A binder for this site on a GNAT family N-acetyltransferase from Micrococcales has to satisfy several kinds of chemistry at once. A strand edge offers backbone hydrogen bonds, leucines and alanines form greasy patches beside it, and glutamates, arginines and histidines lie among them. The starting design is a 90-residue minibinder that meets this surface mainly with one strand and its first and third helices.

Target sequence: MTMELVQLHSFYAAPGFLLLAHEDGEAVGCVGLRALDAARGEVRHLFVRPEHRGGGLGRRLLDRTSELARAHGLRQLVLNTLATMTAARALYDAEGFEPIEPYVATPVEGVLFLGRDLDVRHHGTDAAGQ

Starting binder sequence: KVKFLNLVDNKEFFKILINYINIKKKIKKAKGSGDEEELKKAKKKLKKVRKAFRKFVRENREDEDEEELDDEEIDKLLDTILEFLKEMRQ

The predicted pose of the binder on its target:
Amino acid sequence: MTMELVQLHSFYAAPGFLLLAHEDGEAVGCVGLRALDAARGEVRHLFVRPEHRGGGLGRRLLDRTSELARAHGLRQLVLNTLATMTAARALYDAEGFEPIEPYVATPVEGVLFLGRDLDVRHHGTDAAGQ
Amino acid sequence: KVKFLNLVDNKEFFKILINYINIKKKIKKAKGSGDEEELKKAKKKLKKVRKAFRKFVRENREDEDEEELDDEEIDKLLDTILEFLKEMRQ
Repeated sequence: MTMELVQLHSFYAAPGFLLLAHEDGEAVGCVGLRALDAARGEVRHLFVRPEHRGGGLGRRLLDRTSELARAHGLRQLVLNTLATMTAARALYDAEGFEPIEPYVATPVEGVLFLGRDLDVRHHGTDAAGQ
Repeated sequence: KVKFLNLVDNKEFFKILINYINIKKKIKKAKGSGDEEELKKAKKKLKKVRKAFRKFVRENREDEDEEELDDEEIDKLLDTILEFLKEMRQ
């Protein structure tokens, strides 16, 4: 566990970060940003506990991620997701993510690669109602 | 009310987590061996970890009017953070 935490810190080191949502002493959502290179950050582990879904928390986490990434000098956010993740795809679309060429090889079928330019501000409505 | 805690490049956060994990291990070991002095020492160190985390939350919260967390809330938050971080590795 301790060695895993040291590796996790390195994995999300600047310009990467972890953002936590909490309520009443409980973690209820999170998002990670991993530096992929000098210009790109990869959004990882965007998660909202089921009982907190539908209130826009996912969009708030992603918006804040974009703000922090831009402030740290990144120019693009990228991510990959399964095509079957309909609610997540609607959120990413509303937030200005568009299809891009794969940035990593994957044997998993049905993986979509999405990207968003951070030089263009997007504050779109959450289409999934998150 | 949901609040955001910014964890951007904060070595203090990870130090607190590592200390918390180590103290939990020491408490478990002391309870298993019946070593009351080591249990007392470990619980004293846990109070120091909670104090450090409370300070960290106060300094890194995005909402200035957030109330201070009590010891139970701190433990609960640290435990759920560790669960989230463990899941992010899968």

All structures and binding effects here are computed, and only experiments could confirm them. Each variant is built on the current lead, initially the starting design. Target residues are labelled as such, and all others belong to the binder.

## Variant 1: I18W+F84E+M88K

Ile18 in the first helix touches target Thr2. In the third helix, Phe84 covers target Leu20, Ala27 through Cys30, Phe47 and Arg49, while Met88 meets target Tyr12, Leu18 and His45. The binder bearing these edits is predicted to underperform the current lead.

Trp18 shifts to target Leu5, Glu84 covers much less surface, and Lys88 finds no stable partner. Placing charges against largely nonpolar surface is the likely cost.

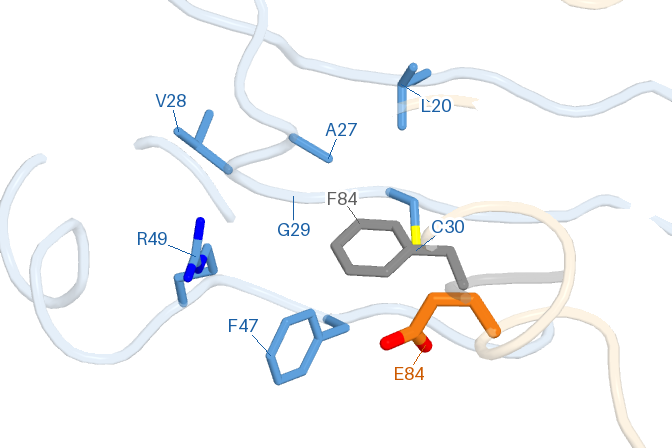
F84E, with the old side chain gray, the new one orange, and target residues including Leu20, Cys30 and Phe47 blue. These views use one predicted model apiece and draw its polar contacts as dashes; the description keeps to bonds found in a majority of the models.

## Variant 2: L7Y+T80I+Q90R

Leu7 on the strand pairs with target Leu18, Thr80 in the third helix hydrogen-bonds to the backbone of target Ala27, and terminal Gln90 has no lasting contact. Set against the current lead, this variant is a much weaker binder in the prediction.

It cannot be placed reliably on the target. Isoleucine lacks threonine's hydroxyl and tyrosine may crowd the strand, but both explanations are conjecture.

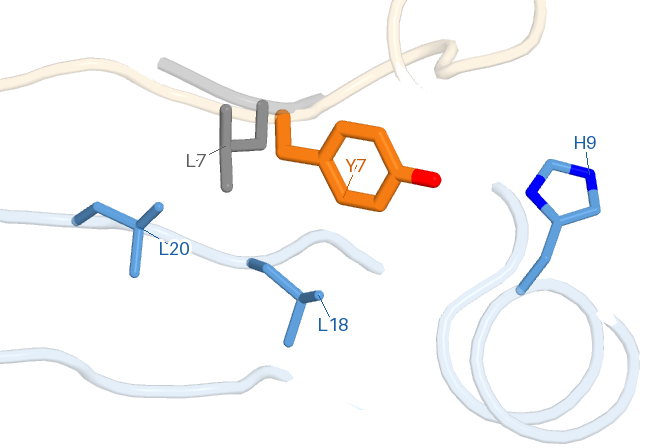
L7Y beside target His9, Leu18 and Leu20.

## Variant 3: L7F+I18V+L77T

Leu7 rests on target Leu18 and Ile18 on target Thr2, while Leu77 in the third helix lies across target His22, Gly25 and Ala27. For these edits, the computed binding verdict is unfavorable.

Phe7 and Val18 keep the same partners. Thr77 hydrogen-bonds to the backbone of target Gly25 but gives up leucine's packing, making it the likeliest cause.

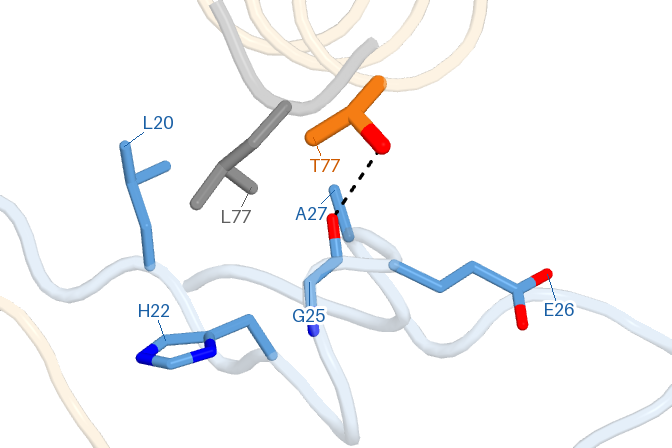
L77T beside target His22, Gly25 and Ala27.

## Variant 4: N10T+F84V

Asn10 in the first helix has no regular partner, whereas Phe84 spreads over the patch around target Cys30. With these edits, the binder is predicted to hold the target more tightly, and both are carried forward.

Thr10 gains a hydrogen bond to target His9, and Val84 still reaches target Ala27, Cys30, Phe47 and Arg49. The new bond may help, or a compact side chain may seat the third helix better.

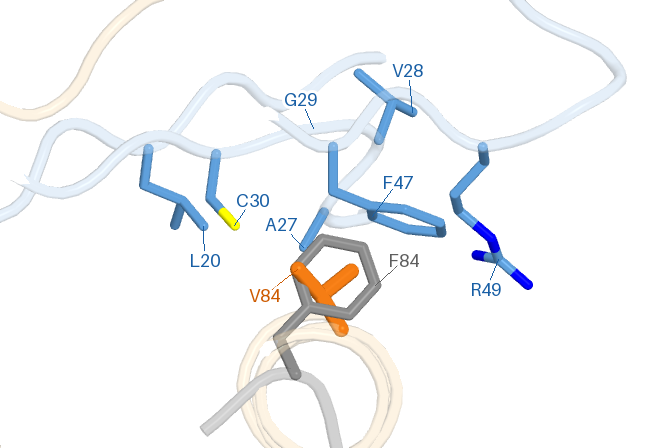
F84V beside target Ala27, Cys30, Phe47 and Arg49.

## Variant 5: L5N+F14A

Leu5 on the strand pairs with target Leu20 and leans on target His22. Phe14 in the first helix nestles among target Leu5, Leu8, His9 and Leu18. These edits push predicted binding sharply downward.

Asn5 keeps the backbone pairing and hydrogen-bonds to target His22, but loses its packing, and Ala14 reaches only target Leu8. The hydrophobic center of the interface probably suffers.

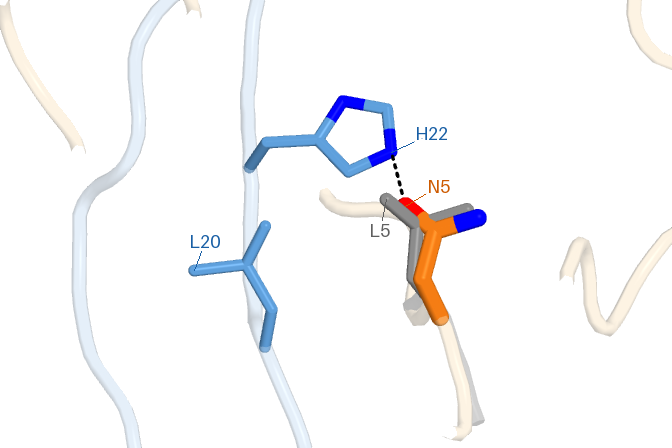
L5N beside target Leu20 and His22.

## Variant 6: E62D+I81F

Glu62, in a loop, forms a salt bridge with target Arg64, and Ile81 in the third helix touches target Leu20 and Ala27. The prediction classes this variant as affinity-preserving, and the lead stays.

Asp62 retains the bridge and Phe81 the same two partners, suggesting some freedom in size when chemical character is conserved.

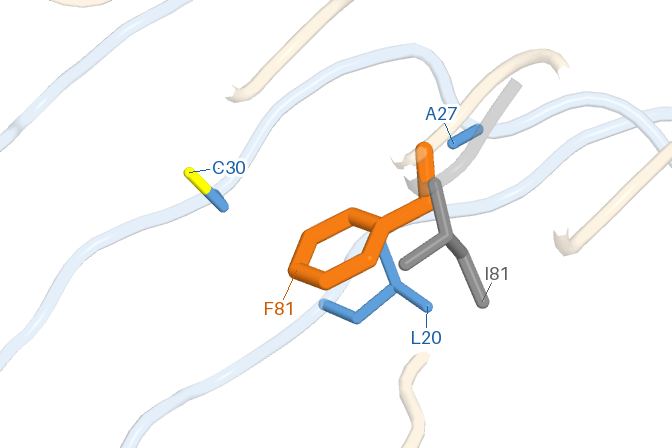
I81F beside target Leu20, Ala27 and Cys30.

## Variant 7: F14L+L77A

Phe14 sits in the target's leucine cluster, and Leu77 spans the target's turn at His22, Gly25, Glu26 and Ala27. The binder bearing this pair is predicted to fall far short of the current lead.

Leu14 loses target Leu8 and Leu18, while Ala77 keeps only a backbone hydrogen bond to target Gly25. Both replacements are nonpolar, so lost bulk is the probable problem.

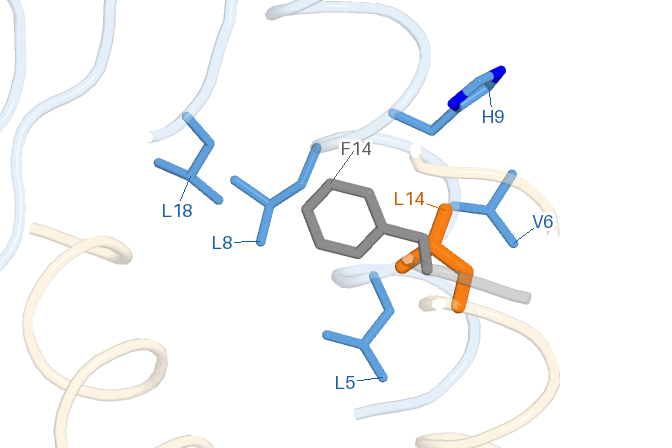
F14L beside target Leu5, Leu8, His9 and Leu18.

## Variant 8: L17I+I21Y

In the first helix, Leu17 grazes target Leu5 and Ile21 meets target Met1. Set against the current lead, this variant is modelled as an equivalent binder and is not retained.

Ile17 settles against target Leu5 and Tyr21 stays on target Met1. This part of the helix appears tolerant of different shapes.

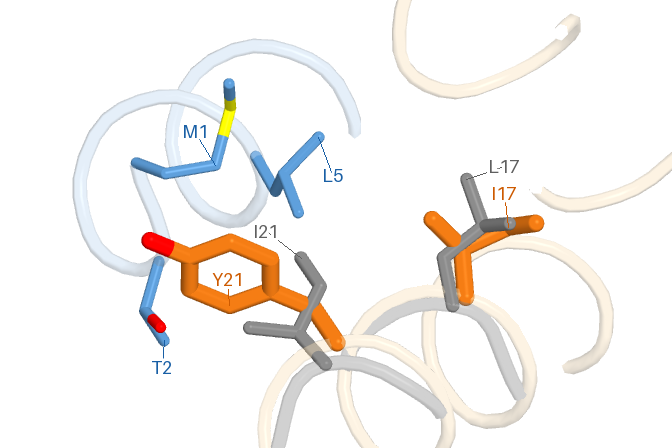
L17I+I21Y beside target Met1, Thr2 and Leu5.

## Variant 9: L5W+L77N

Leu5 contacts target Leu20 and His22, and Leu77 covers the neighboring turn. Here the predicted verdict on binding is unfavorable.

Trp5 preserves its contacts and adds a hydrogen bond to target His22, but Asn77 retains only target Gly25. Reduced coverage of the turn is a plausible cause, though tryptophan's bulk may contribute.

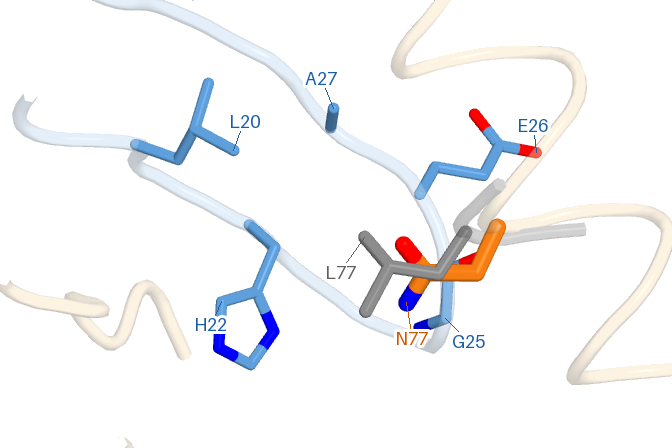
L77N beside target His22, Gly25, Glu26 and Ala27.

## Variant 10: E62Q+M88K+R89V

Glu62 pairs with target Arg64. Near the end of the third helix, Met88 touches target Cys30 and His45, and Arg89 forms a salt bridge with target Glu4. With these edits, the binder is expected to hold the target more loosely.

Both salt bridges disappear, although Gln62 hydrogen-bonds to target Arg64 and Val89 finds target Leu8. Lys88 only brushes target His45, again suggesting that lysine suits this position poorly.

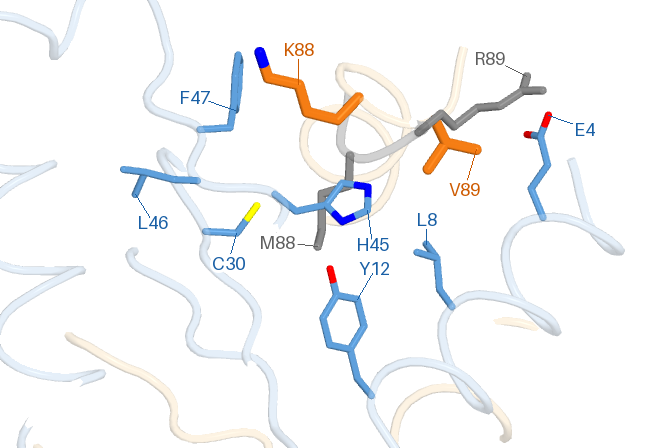
M88K+R89V beside target Glu4, Leu8, Cys30 and His45.

## Variant 11: K76E+L85K

In the third helix, Lys76 forms a salt bridge with target Glu26, and Leu85 lightly contacts target Leu5 and Leu8. Together, the edits push computed binding downward.

Glu76 now places a negative charge beside target Glu26. Lys85 gains a bridge to target Glu4 but also lies against target Met1 and Leu5. Repulsion, or a charge in greasy surroundings, could explain the decline.

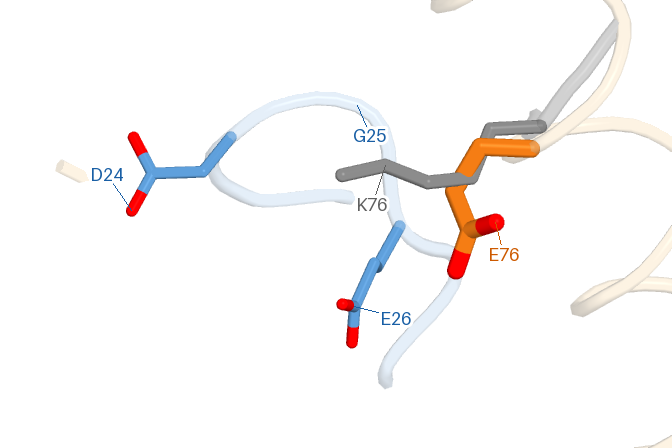
K76E beside target Asp24, Gly25 and Glu26.

## Variant 12: K76Y+L85M

The same residues change: Lys76, paired with target Glu26, and Leu85, near target Leu5 and Leu8. This variant is predicted to preserve affinity, leaving the lead unchanged.

Tyr76 lies against target Gly25 and Glu26, and Met85 against target Leu5. The original salt bridge seems replaceable, although a new one between Glu87 and target Arg49 may compensate.

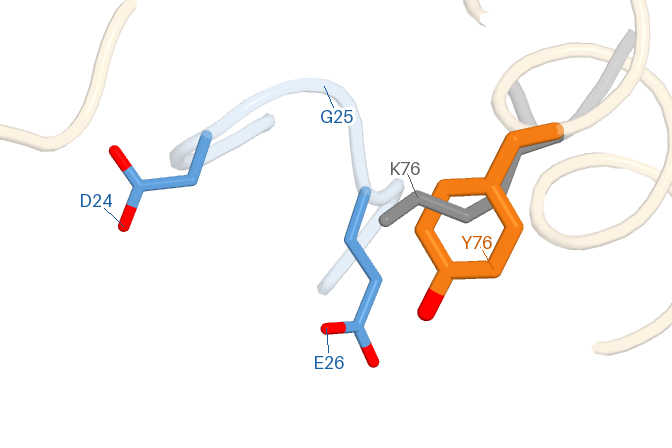
K76Y beside target Asp24, Gly25 and Glu26.

## Variant 13: L17F+L77V

Leu17 skims target Leu5, while Leu77 reaches target His22 and Gly25 through Ala27. The binder bearing these edits is predicted to underperform the current lead by a wide margin.

Phe17 engages target Leu5, but Val77 holds only target Gly25. A short side chain at 77 again accompanies a decline, though crowding by Phe17 cannot be excluded.

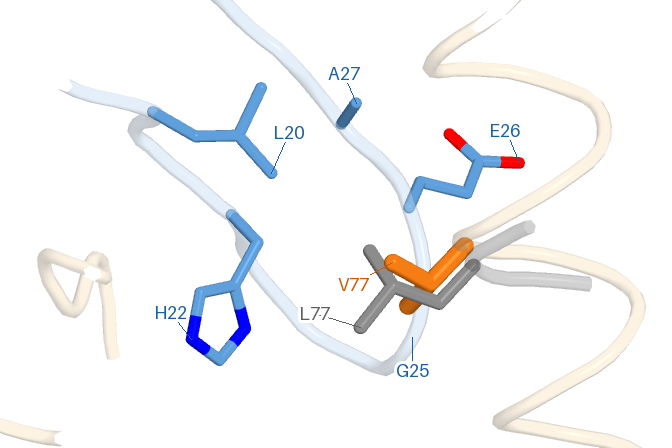
L77V beside target His22, Gly25, Glu26 and Ala27.

## Variant 14: L7S+M88A+R89I

Leu7 pairs with target Leu18, Met88 meets target Cys30 and His45, and Arg89 bridges to target Glu4. Set against the current lead, this variant is a stronger predicted binder, and all three edits are kept.

Ser7 maintains the pairing and adds a hydrogen bond to the backbone of target Leu18. Ala88 fits against target His45 and Phe47, and Ile89 against target Glu4, Leu8 and His45. The extra bond, a snugger helix end, or both may be responsible.

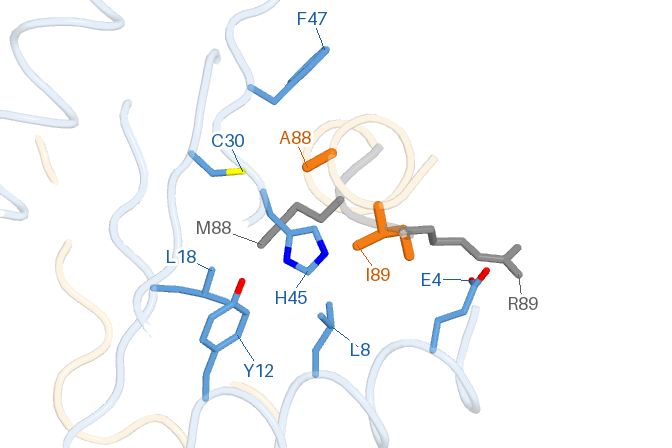
M88A+R89I beside target Glu4, Leu8, His45 and Phe47.

## Variant 15: K1A+L85F

The backbone of terminal Lys1 hydrogen-bonds to target Glu23, and Leu85 now rests on target Leu18. For this pair, the computed binding verdict is strongly unfavorable.

No dependable bound arrangement emerges, so contacts cannot explain the result. Since alanine can make the same backbone bond, crowding by the rigid Phe85 ring is the more natural guess.

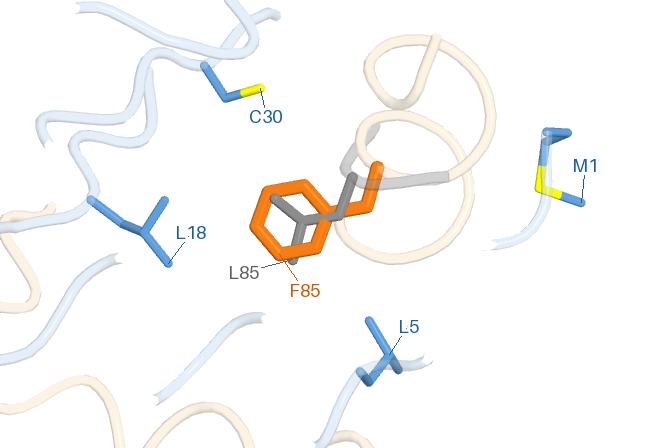
L85F beside target Met1, Leu5, Leu18 and Cys30.

## Variant 16: F14N+V84F

Phe14 contacts target Leu5, Leu8, His9 and Leu18, while Val84 covers target Ala27 through Cys30, Phe47 and Arg49. With these edits, the binder is predicted to hold the target far more loosely.

Asn14 hydrogen-bonds to target His9 but abandons the leucines. The restored Phe84 keeps most of valine's partners, so position 14 probably accounts for much of the loss.

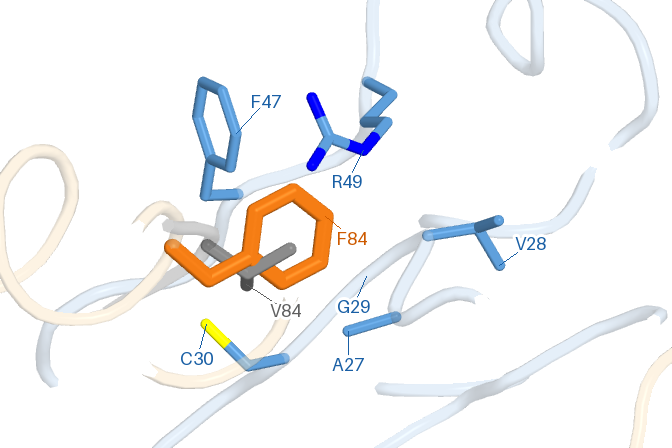
V84F beside target Ala27, Cys30, Phe47 and Arg49.

## Variant 17: L5I+L17I+V84K

Leu5 pairs with target Leu20, Leu17 touches target Leu5, and Val84 occupies the patch around target Cys30. This combination drives modelled binding steeply downward.

The binder's placement becomes uncertain. Lys84 would bring a positive charge onto nonpolar surface near target Arg49, a likely penalty. L17I is tolerated in variant 8, but the effect of L5I is unresolved.

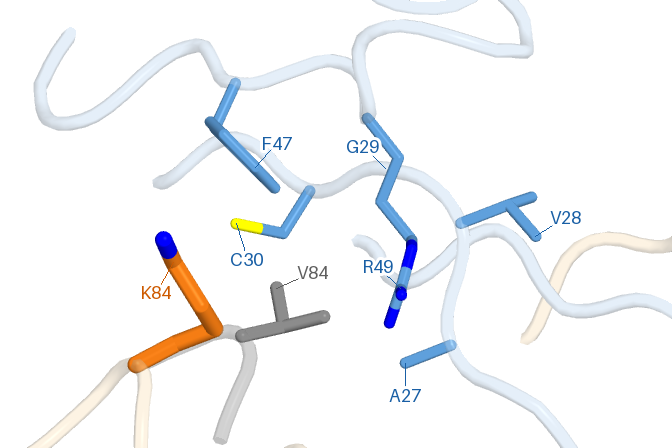
V84K beside target Cys30, Phe47 and Arg49.

## Variant 18: N6L+L77F

Asn6 on the strand makes only glancing contact with target Phe17, Leu18, Leu19 and Leu68. Leu77 now touches just target Glu26 and Ala27. The prediction classes this variant as affinity-enhancing, and it becomes the lead.

Leu6 settles onto target Phe17, Leu19 and Leu68, while Phe77 extends across target His22, Gly25, Glu26 and Ala27. Both plausibly bury more surface, and their contributions cannot be separated.

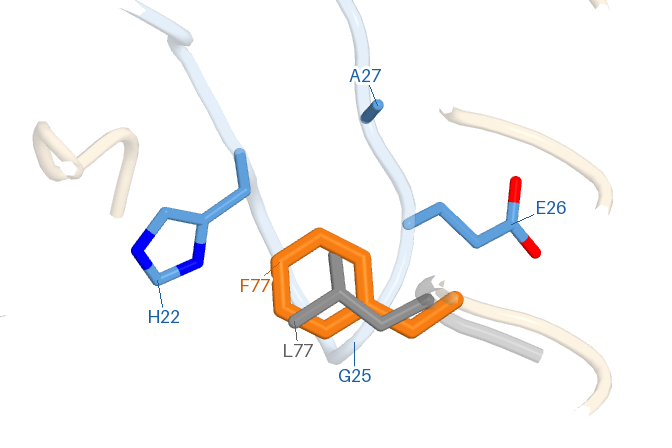
L77F beside target His22, Gly25, Glu26 and Ala27.

## Variant 19: V2I+F4Y

Val2, just before the strand, contacts target Ala21, Glu23, Leu57 and Arg60. Phe4 on the strand lies among target Leu19, Ala21, Arg60, Leu61 and Arg64. The binder bearing these edits is predicted to perform like the current lead, which stays.

Tyr4 hydrogen-bonds to target Arg60 and keeps much of the ring's packing, while Ile2 loses target Ala21 and Arg60. The gains and losses may cancel.

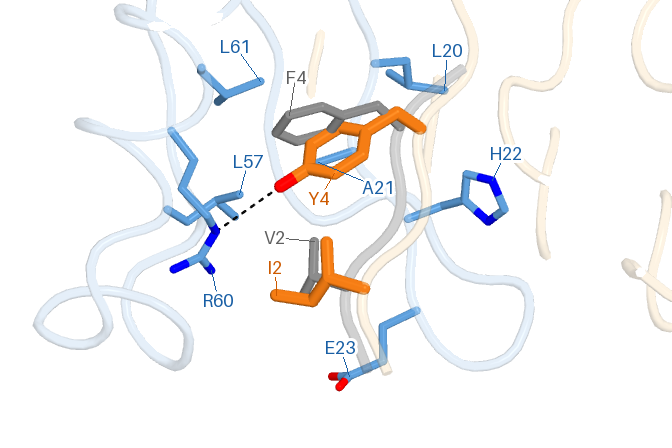
V2I+F4Y beside target Ala21, Glu23, Leu57, Arg60 and Leu61.

## What the target wants

The best design comes from variant 18 and carries N6L+L7S+N10T+L77F+F84V+M88A+R89I. Its predicted binding is far better than that of the starting design.

Final binder sequence: KVKFLLSVDTKEFFKILINYINIKKKIKKAKGSGDEEELKKAKKKLKKVRKAFRKFVRENREDEDEEELDDEEIDKFLDTILEVLKEAIQ

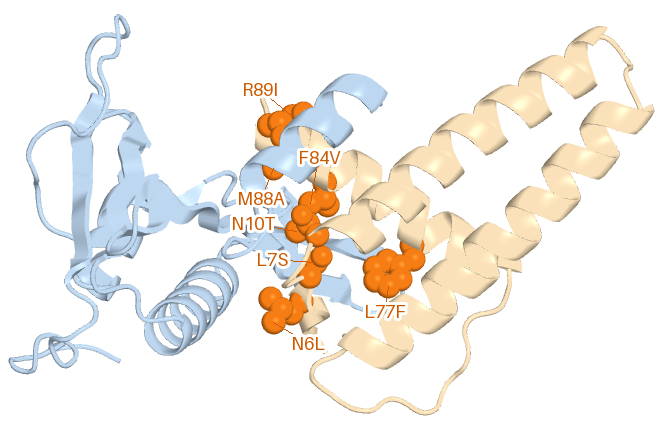
The final complex, with the target pale blue, the binder pale orange, and side chains that differ from the start as orange spheres.

The predictions favor a binder strand whose positions 3, 5 and 7 pair with the backbone of target His22, Leu20 and Leu18. Along it, they favor an aromatic ring at 4, leucines at 5 and 6, and serine rather than a ring at 7. In the first helix, Phe14 appears central, since every variant that shrinks it is predicted to fare far worse.

In the third helix, the preference is for a large hydrophobic residue at 77, a hydrogen-bonding threonine at 80, compact nonpolar residues at 84 and 88, leucine or methionine at 85, and isoleucine at 89. An acidic residue at loop position 62 complements target Arg64.

Because every variant combines edits, these preferences are inferences. Taken together, the predictions argue against small or polar residues at 14 and 77, charges at 84, 85 and 88, a ring at 85, and a negative charge at 76 facing target Glu26.